# Designing a minibinder against Protein yippee-like

Target, Protein yippee-like: MMGTWITLRVFVWTMGRIFLDHIGGTRLFSCANCDTILTNRSELISTRFTGATGRAFLFNKVVNLQYSEVQDRVMLTGRHMVRDVSCKNCNSKLGWIYEFATEDSQRYKEGRVILERALVRESEGFEEHVPSDAS

Starting binder: EPALTLQQVEEIASGISVNGLQEEDELLTLRRQARALLAAAPDDPKKRKRIEKALRRVEAALAILDQ

Predicted starting complex, target first:
């Protein structure tokens, strides 16, 4: 019985499916290519970044990603190590993750993910509560 | 903020088009530094051209943030 949860996850994988994590909420971000859910608005930290396709968004937590090897980047604020991130389901490139920053003022980015605006789609999630009690 | 050399400004600005990865605060700082270099540059056409190229890259990236 202890293996029921583990067996289900492994079973899905071995039958040729990618096990995807779930994240809920009312303003979801998904892969623009395959609609795999990636994150939600409550995880959004900043919209004031640029990426290869234009504007990019910094998120605290993103699911359903796969990662490239580490790459060094030299920035005004010091040396960073990043990885490209791609959709786990369709392999489309989505952005990058900050693995390491040499300067203390930049360490707040470590473990956080940039998704490029053009490579994701924002949508309504499930409605949890109808805002009608005051009106 | 420490003053940047022309070489440092060029290196960082060249990464904008290659990496695409820039935070607004970095772009604003780089613009200030490039403008300071341009204002202080001697009458040296080669140095002015290098600074102006870097500045164009920074300003293009800042314009993306306003779209």
């Amino acid at each position: 019985m202890m293996g029921t949860w583990i067996t289900l996850r492994v079973f899905v994988w071995t039958m040729g499916r990618i096990f995807l994590d779930h994240i809920g909420g009312t303003r979801l971000f998904s892969c623009a290519n395959c609609d795999t859910i990636l994150t939600n608005r409550s995880e959004l930290i900043s919209t004031r970044f640029t990426g290869a396709t234009g504007r990019a968004f910094l998120f605290n937590k993103v699911v359903n990603l796969q990662y490239s090897e580490v790459q060094d980047r030299v920035m005004l604020t010091g040396r960073h190590m990043v990885r490209d991130v791609s959709c786990k389901n369709c392999n489309s490139k989505l952005g990058w993750i900050y693995e390491f920053a040499t300067e203390d003022s930049q360490r707040y980015k470590e473990g956080r993910v940039i998704l490029e605006r053009a490579l994701v789609r924002e949508s309504e999630g499930f409605e949890e509560h109808v805002p009608s009690d005051a009106s | 903020e420490p003053a940047l050399t022309l070489q440092q400004v060029e290196e960082i600005a060249s990464g904008i088009s290659v990496n695409g990865l820039q935070e607004e605060d970095e772009l604003l700082t780089l613009r200030r530094q490039a403008r300071a270099l341009l204002a202080a540059a001697p009458d040296d056409p080669k140095k002015r051209k290098r600074i102006e190229k870097a500045l164009r890259r920074v300003e293009a990236a800042l314009a993306i943030l306003d779209q």

All structures and binding effects described here are computed, not measured.

## Design 1

Should the binder substitutions Leu21Trp, Gln22Phe, Glu26Lys and Gln67Glu be avoided as a set?

Yes, predicted binding drops. In the starting binder, Leu21 rests against the target's Met75, Trp96 and Tyr98, while Glu26 hydrogen-bonds to the target's Thr77 and Leu76 backbone. Two aromatic rings may crowd the loop, and lysine cannot accept hydrogen bonds as glutamate does. The variant has no reliable bound structure, however, so the cause is uncertain.

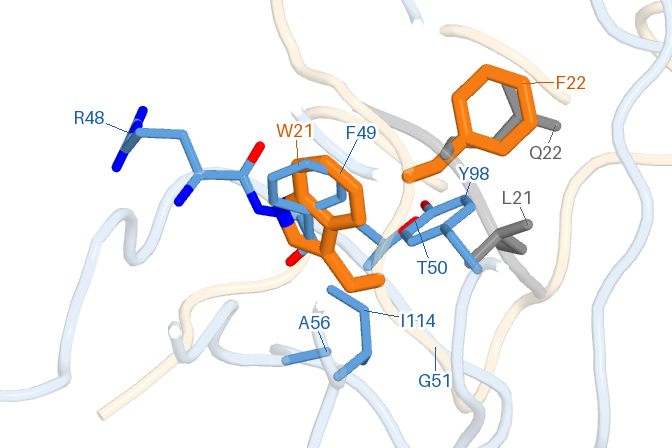
Leu21Trp and Gln22Phe are overlaid on the earlier pose, with old side chains gray, new ones orange and target residues, including Phe49, Thr50 and Tyr98, blue. Each close-up shows one of several predicted models, with close polar atoms joined by dashes; only those that persist from model to model count as bonds in the text.

## Design 2

Is predicted binding impaired by Val18Glu, Asn19His, Leu21Gly and Gln22Asp?

Not at all; it is predicted to improve, and this becomes the best design so far. Binder Gln22 offered only a backbone hydrogen bond to target Thr50. Asp22 keeps it and engages more of the target, packing against Phe49 and Met75, hydrogen-bonding to Tyr98 and forming a salt bridge with Lys109.

Binder Gly21 gives up leucine's packing but bonds through its backbone to target Thr50. Binder His19 adds a backbone bond to target Ala52, which the new Glu18 only grazes. A flexible glycine may help seat the short acid beside it, though no single substitution can be credited.

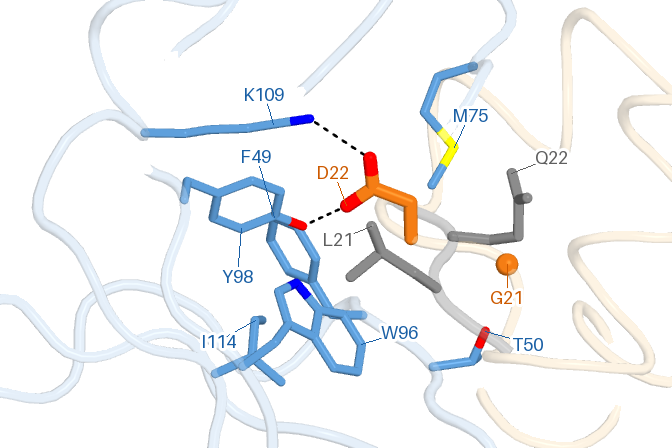
Gln22Asp and Leu21Gly are shown with target Phe49, Thr50, Met75, Tyr98 and Lys109.

## Design 3

Is tighter or looser binding expected after Glu24Trp and Leu65Glu?

Looser, by prediction. Binder Trp24 lies against target Arg48 and Arg55 but loses glutamate's salt bridge to Arg48. Binder Glu65 pairs with target Arg55 at the cost of leucine's packing against target Arg48 and Thr50. The new charge pair apparently does not repay these losses.

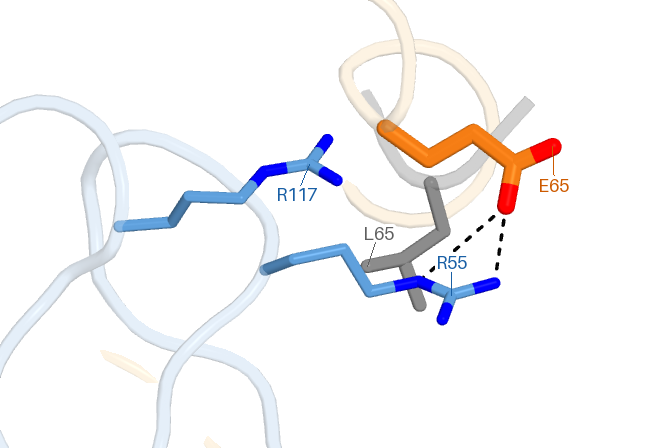
Leu65Glu is shown with target Arg55 and Arg117, the old binder overlaid on the new pose.

## Design 4

Should the combination of His19Ser, Asp22Glu, Glu23Arg and Ile64Thr be avoided?

Yes, predicted binding drops sharply. The variant cannot be placed with confidence, so explanations are tentative. Glutamate may be too long for the site that binder Asp22 occupies, and the new Arg23 could bring positive charge close to target Lys109.

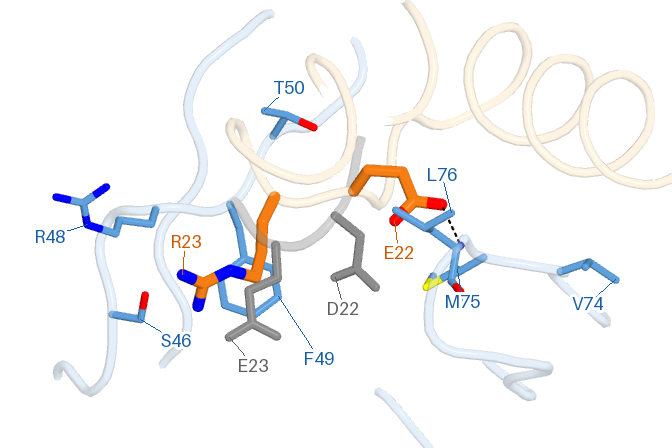
Asp22Glu and Glu23Arg are shown with target Arg48, Phe49, Thr50 and Met75.

## Design 5

Does Gly20Val impair modelled binding?

Yes, modelled binding weakens. Binder Gly20 only brushes target Thr50, Gly51 and Ala52, whereas Val20 packs against target Arg73 and makes a backbone hydrogen bond to it. Its neighbours pay for this: binder His19 loses its hold on target Arg73 and its bond to Ala52, and binder Gly21 loses a bond to target Thr50. Glycine probably allows a loop shape that branched valine resists.

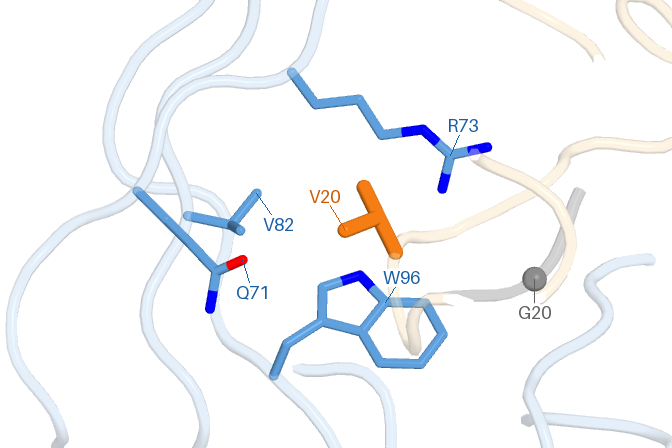
Gly20Val is shown with target Gln71, Arg73, Val82 and Trp96, the old binder overlaid on the new pose.

## Design 6

Is binding predicted to tighten or loosen after Leu4Tyr, Asp22His, Glu24Ile and Ile64Val?

It is predicted to loosen. Binder Tyr4 meets target Leu76 as leucine did. Replacing the two acids, however, removes the salt bridges to target Lys109 and Arg48 and the hydrogen bond to target Tyr98. The smaller binder Val64 reaches only target Gly54. Lost charge pairing is a plausible contributor.

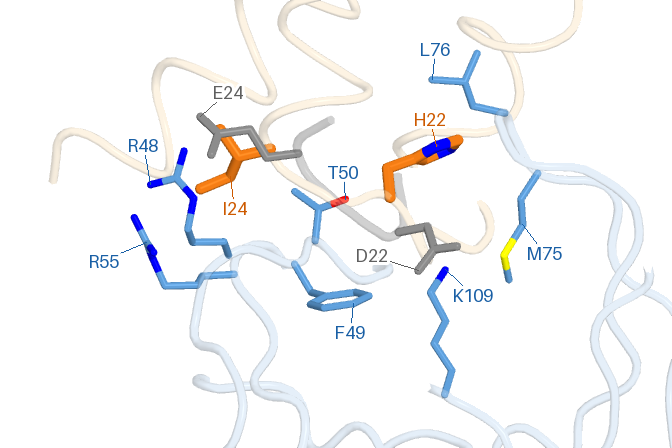
Asp22His and Glu24Ile are shown with target Arg48, Thr50, Met75 and Lys109.

## Design 7

Should His19Tyr be avoided?

Not necessarily; its predicted effect is about neutral. At this position in the binder's first helix, both residues lean on target Arg73 and form a backbone hydrogen bond with target Ala52. Either ring seems adequate, and His19 stays.

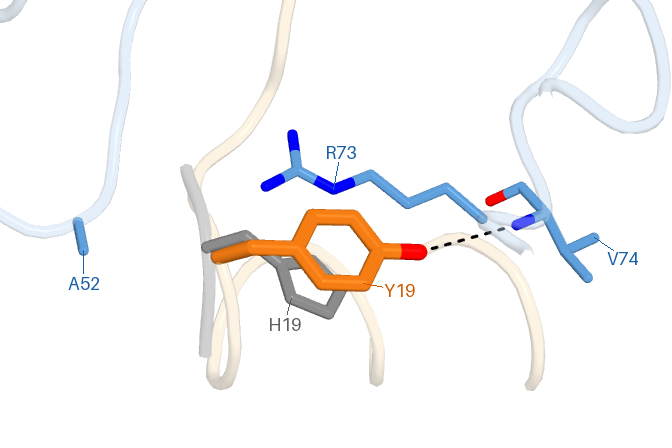
His19Tyr is shown with target Ala52, Arg73 and Val74.

## Design 8

Is computed binding impaired by Ile64Met?

Not at all; computed binding is greatly enhanced, and Met64 joins the best design so far. In the binder's third helix, Ile64 lay against target Thr50, Gly54 and Arg55, whereas methionine sits on target Thr53 and Gly54.

Binder Glu24 gains a salt bridge to target Arg55, binder Leu27 reaches target Thr50, and binder Leu65 shifts its packing from target Arg48 to Arg55. Backbone hydrogen bonds from the third helix to both arginines are lost. The benefit may come from this wider resettling more than from methionine's own contacts.

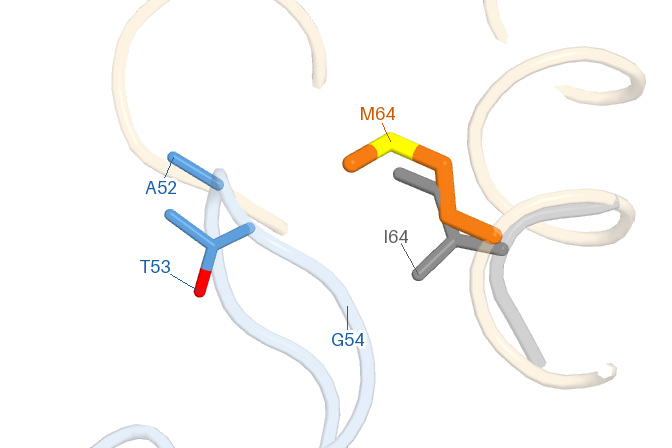
Ile64Met is shown with target Ala52, Thr53 and Gly54, the old binder overlaid on the new pose.

## Design 9

Is tighter or looser binding expected after Ile12Glu, Glu23Asp, Met64Ala and Leu65Ala?

Much looser binding is predicted, with no dependable pose to explain it. Binder Ile12 covered target Met75 and Leu76, a nonpolar patch likely to disfavor a charge. The alanines cut back side chains that met target Thr50, Thr53, Gly54 and Arg55, and the shorter binder Asp23 may miss the bond to target Tyr108.

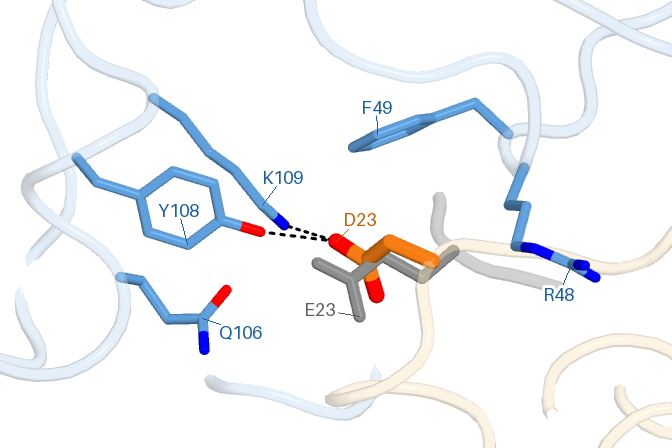
Glu23Asp is shown with target Phe49, Tyr108 and Lys109.

## Design 10

Should Asp22Ala with Leu30Gly be avoided?

Yes, predicted binding falls steeply. Binder Ala22 keeps a backbone bond to target Thr50 but loses aspartate's packing and its polar links to target Thr77, Tyr98 and Lys109. Binder Glu23 picks up the Lys109 salt bridge, apparently without making up the difference. Binder Leu30 hardly touched the target, but glycine could destabilize the second helix, so both substitutions may contribute.

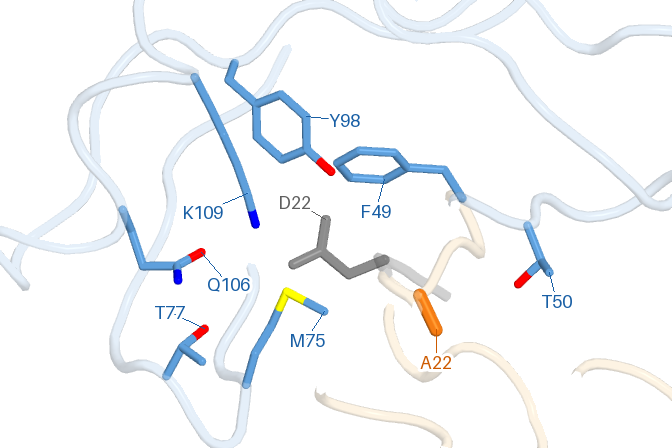
Asp22Ala is shown with target Thr50, Thr77, Tyr98 and Lys109.

## Design 11

Is predicted binding impaired by Glu23Thr and Met64Ile?

No, predicted binding is enhanced, and both enter the best design so far. Binder Thr23 still packs against target Phe49, though glutamate's hydrogen bond to target Tyr108 is gone. The restored Ile64 sits on target Thr53 and Gly54 just as methionine did, so that placement does not require methionine. The contacts do not explain the gain, and the two substitutions cannot be separated.

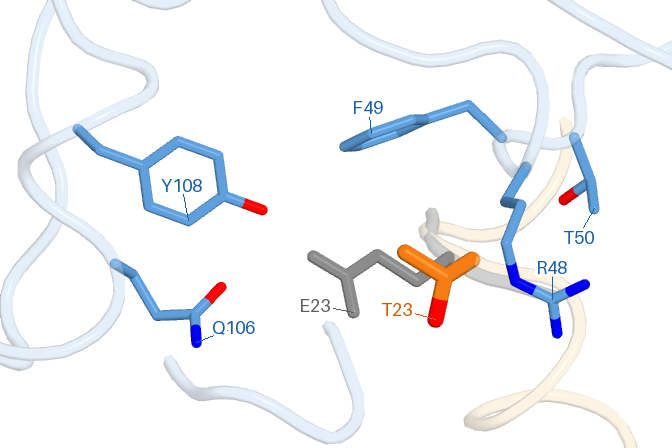
Glu23Thr is shown with target Phe49, Gln106 and Tyr108.

## Design 12

Does modelled binding tighten or loosen after His19Gln, Asp22Tyr, Thr23Gln and Glu24Asp?

It loosens greatly in the model. Binder Tyr22 retains contact with target Thr50 and Met75 but not Thr77, Tyr98 or Lys109. Binder Gln19 loses the backbone bond to target Ala52, and binder Asp24 pairs with target Arg48 but no longer Arg55, perhaps for lack of reach. A hydrogen bond from binder Gln23 to target Tyr108 does not rescue the set.

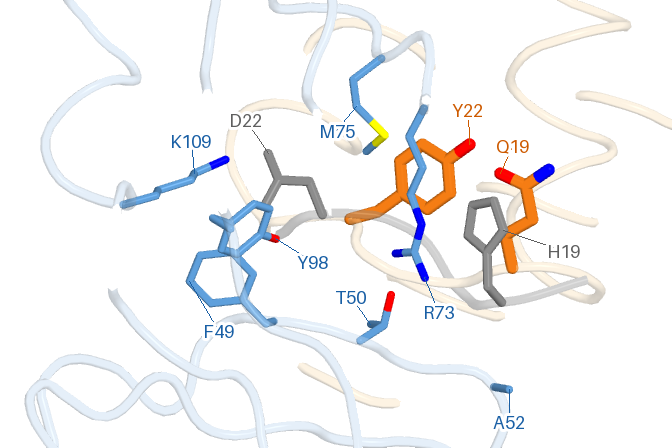
Asp22Tyr and His19Gln are shown with target Ala52, Arg73, Met75, Tyr98 and Lys109.

## Design 13

Should His19Asp, Asp22Trp, Thr23Phe and Leu65Gln be avoided together?

Yes, computed binding drops heavily, and no trustworthy pose emerges. Tryptophan cannot reproduce binder Asp22's salt bridge to target Lys109, and adjacent large rings may overfill the site around target Phe49. The more polar replacements for binder His19 and Leu65 could also weaken packing.

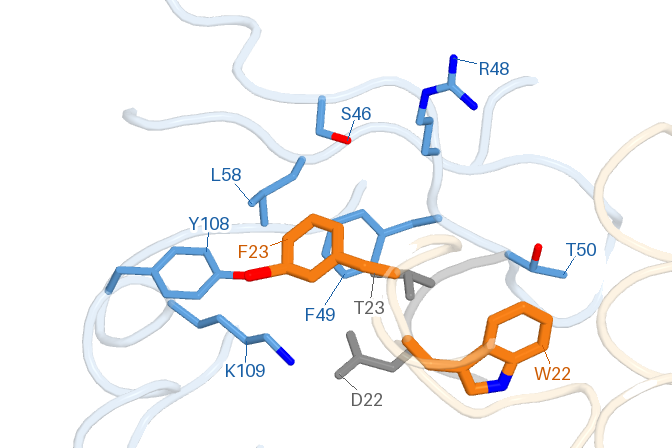
Asp22Trp and Thr23Phe are shown with target Phe49, Thr50, Tyr108 and Lys109.

## Design 14

Is predicted binding impaired by Thr29Ile?

No, it is predicted to stay about the same. Both side chains reach from the binder's second helix to target Leu76. Extra hydrophobicity seems to add little here, and Thr29 is kept.

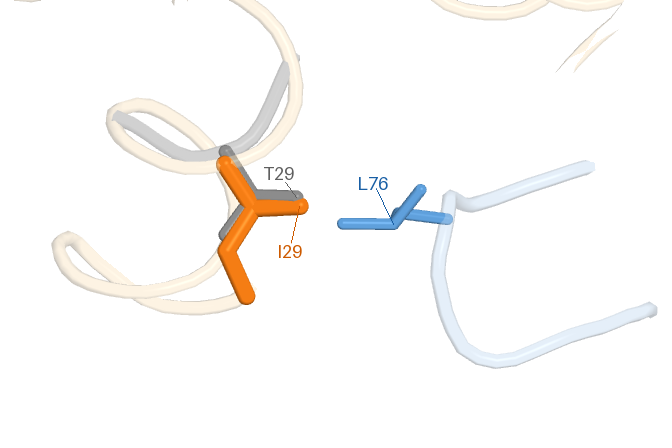
Thr29Ile is shown with target Leu76.

## Design 15

Is tighter or looser binding expected after His19Ala and Glu26Ser?

Far looser, by prediction. Binder His19 rested on target Arg73, and binder Glu26 on target Leu76 and Thr77. Shortening both may remove support on either side of the binding loop, although the variant's placement is too uncertain to confirm this.

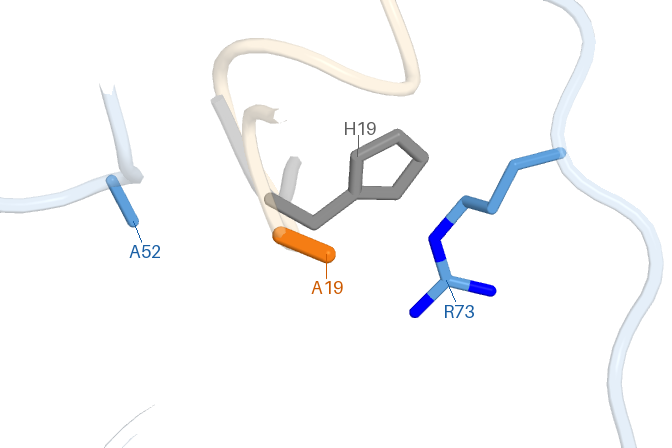
His19Ala is shown with target Ala52 and Arg73.

## Design 16

Should Asp22Phe with Leu30Lys be avoided?

Yes, predicted binding is much weaker, and the model finds no convincing complex. Binder Leu30 had no lasting target contact, so suspicion falls on phenylalanine, whose ring cannot make aspartate's polar links to target Thr77, Tyr98 and Lys109. An effect of the added lysine remains possible.

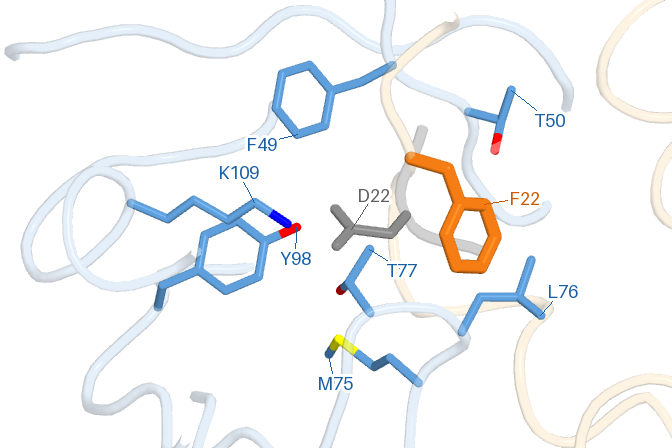
Asp22Phe is shown with target Phe49, Met75, Thr77, Tyr98 and Lys109.

## Design 17

Is modelled binding impaired by His19Phe and Asp22Met?

Yes, modelled binding is severely impaired. Binder Phe19 still meets target Arg73 but lacks the backbone bond to Ala52. Binder Met22 keeps its backbone bonds to target Thr50 and touches Leu76, abandoning aspartate's polar network. Salt bridges from binder Glu24 to target Arg55 and from binder Asp25 to target Arg48 also vanish, suggesting that the disturbance spreads.

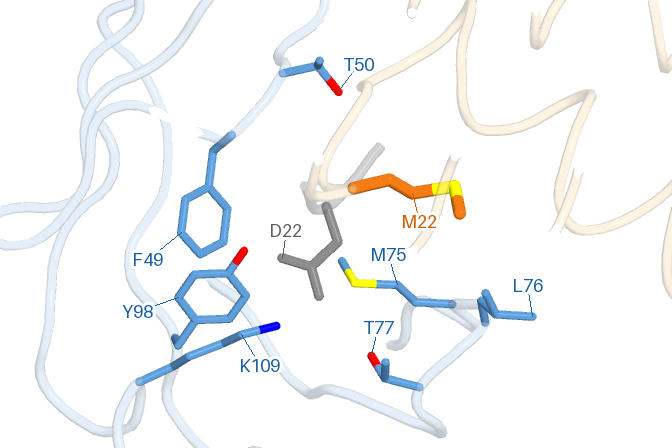
Asp22Met is shown with target Thr50, Leu76, Thr77, Tyr98 and Lys109.

## What this target wants from a binder

Design 11 is the best overall, with far better predicted binding than the start. It carries Val18Glu, Asn19His, Leu21Gly, Gln22Asp and Glu23Thr, and position 64 is isoleucine again.

Final binder: EPALTLQQVEEIASGISEHGGDTEDELLTLRRQARALLAAAPDDPKKRKRIEKALRRVEAALAILDQ

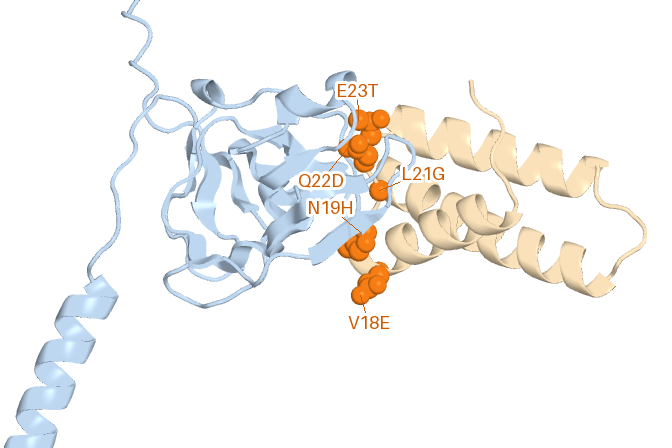
The final complex is shown with the target pale blue, the binder pale orange and the side chains that differ from the start as orange spheres.

The predictions favor a binder whose backbone, from His19 to Glu24, hydrogen-bonds along target Arg48, Thr50 and Ala52. At its center is the short acid Asp22, which engages target Thr77, Tyr98 and Lys109. Every design replacing it fares worse, though always alongside other substitutions. Around it, the favored binder has histidine or tyrosine at 19 against target Arg73, glycines at 20 and 21, threonine at 23 against target Phe49, and acids at 24 and 25 facing the target's Arg48 and Arg55.

Packing surrounds this polar center. Binder Leu4, Ile12, Glu26 and Thr29 gather around target Leu76, with isoleucine also tolerated at 29. Isoleucine or methionine at binder position 64, together with Leu65, covers target Thr50 and Thr53 to Arg55. The predictions disfavor valine at binder position 20, as well as combinations that remove the acids at 22 or 24, trim both 19 and 26, or put small or polar side chains at 64 and 65.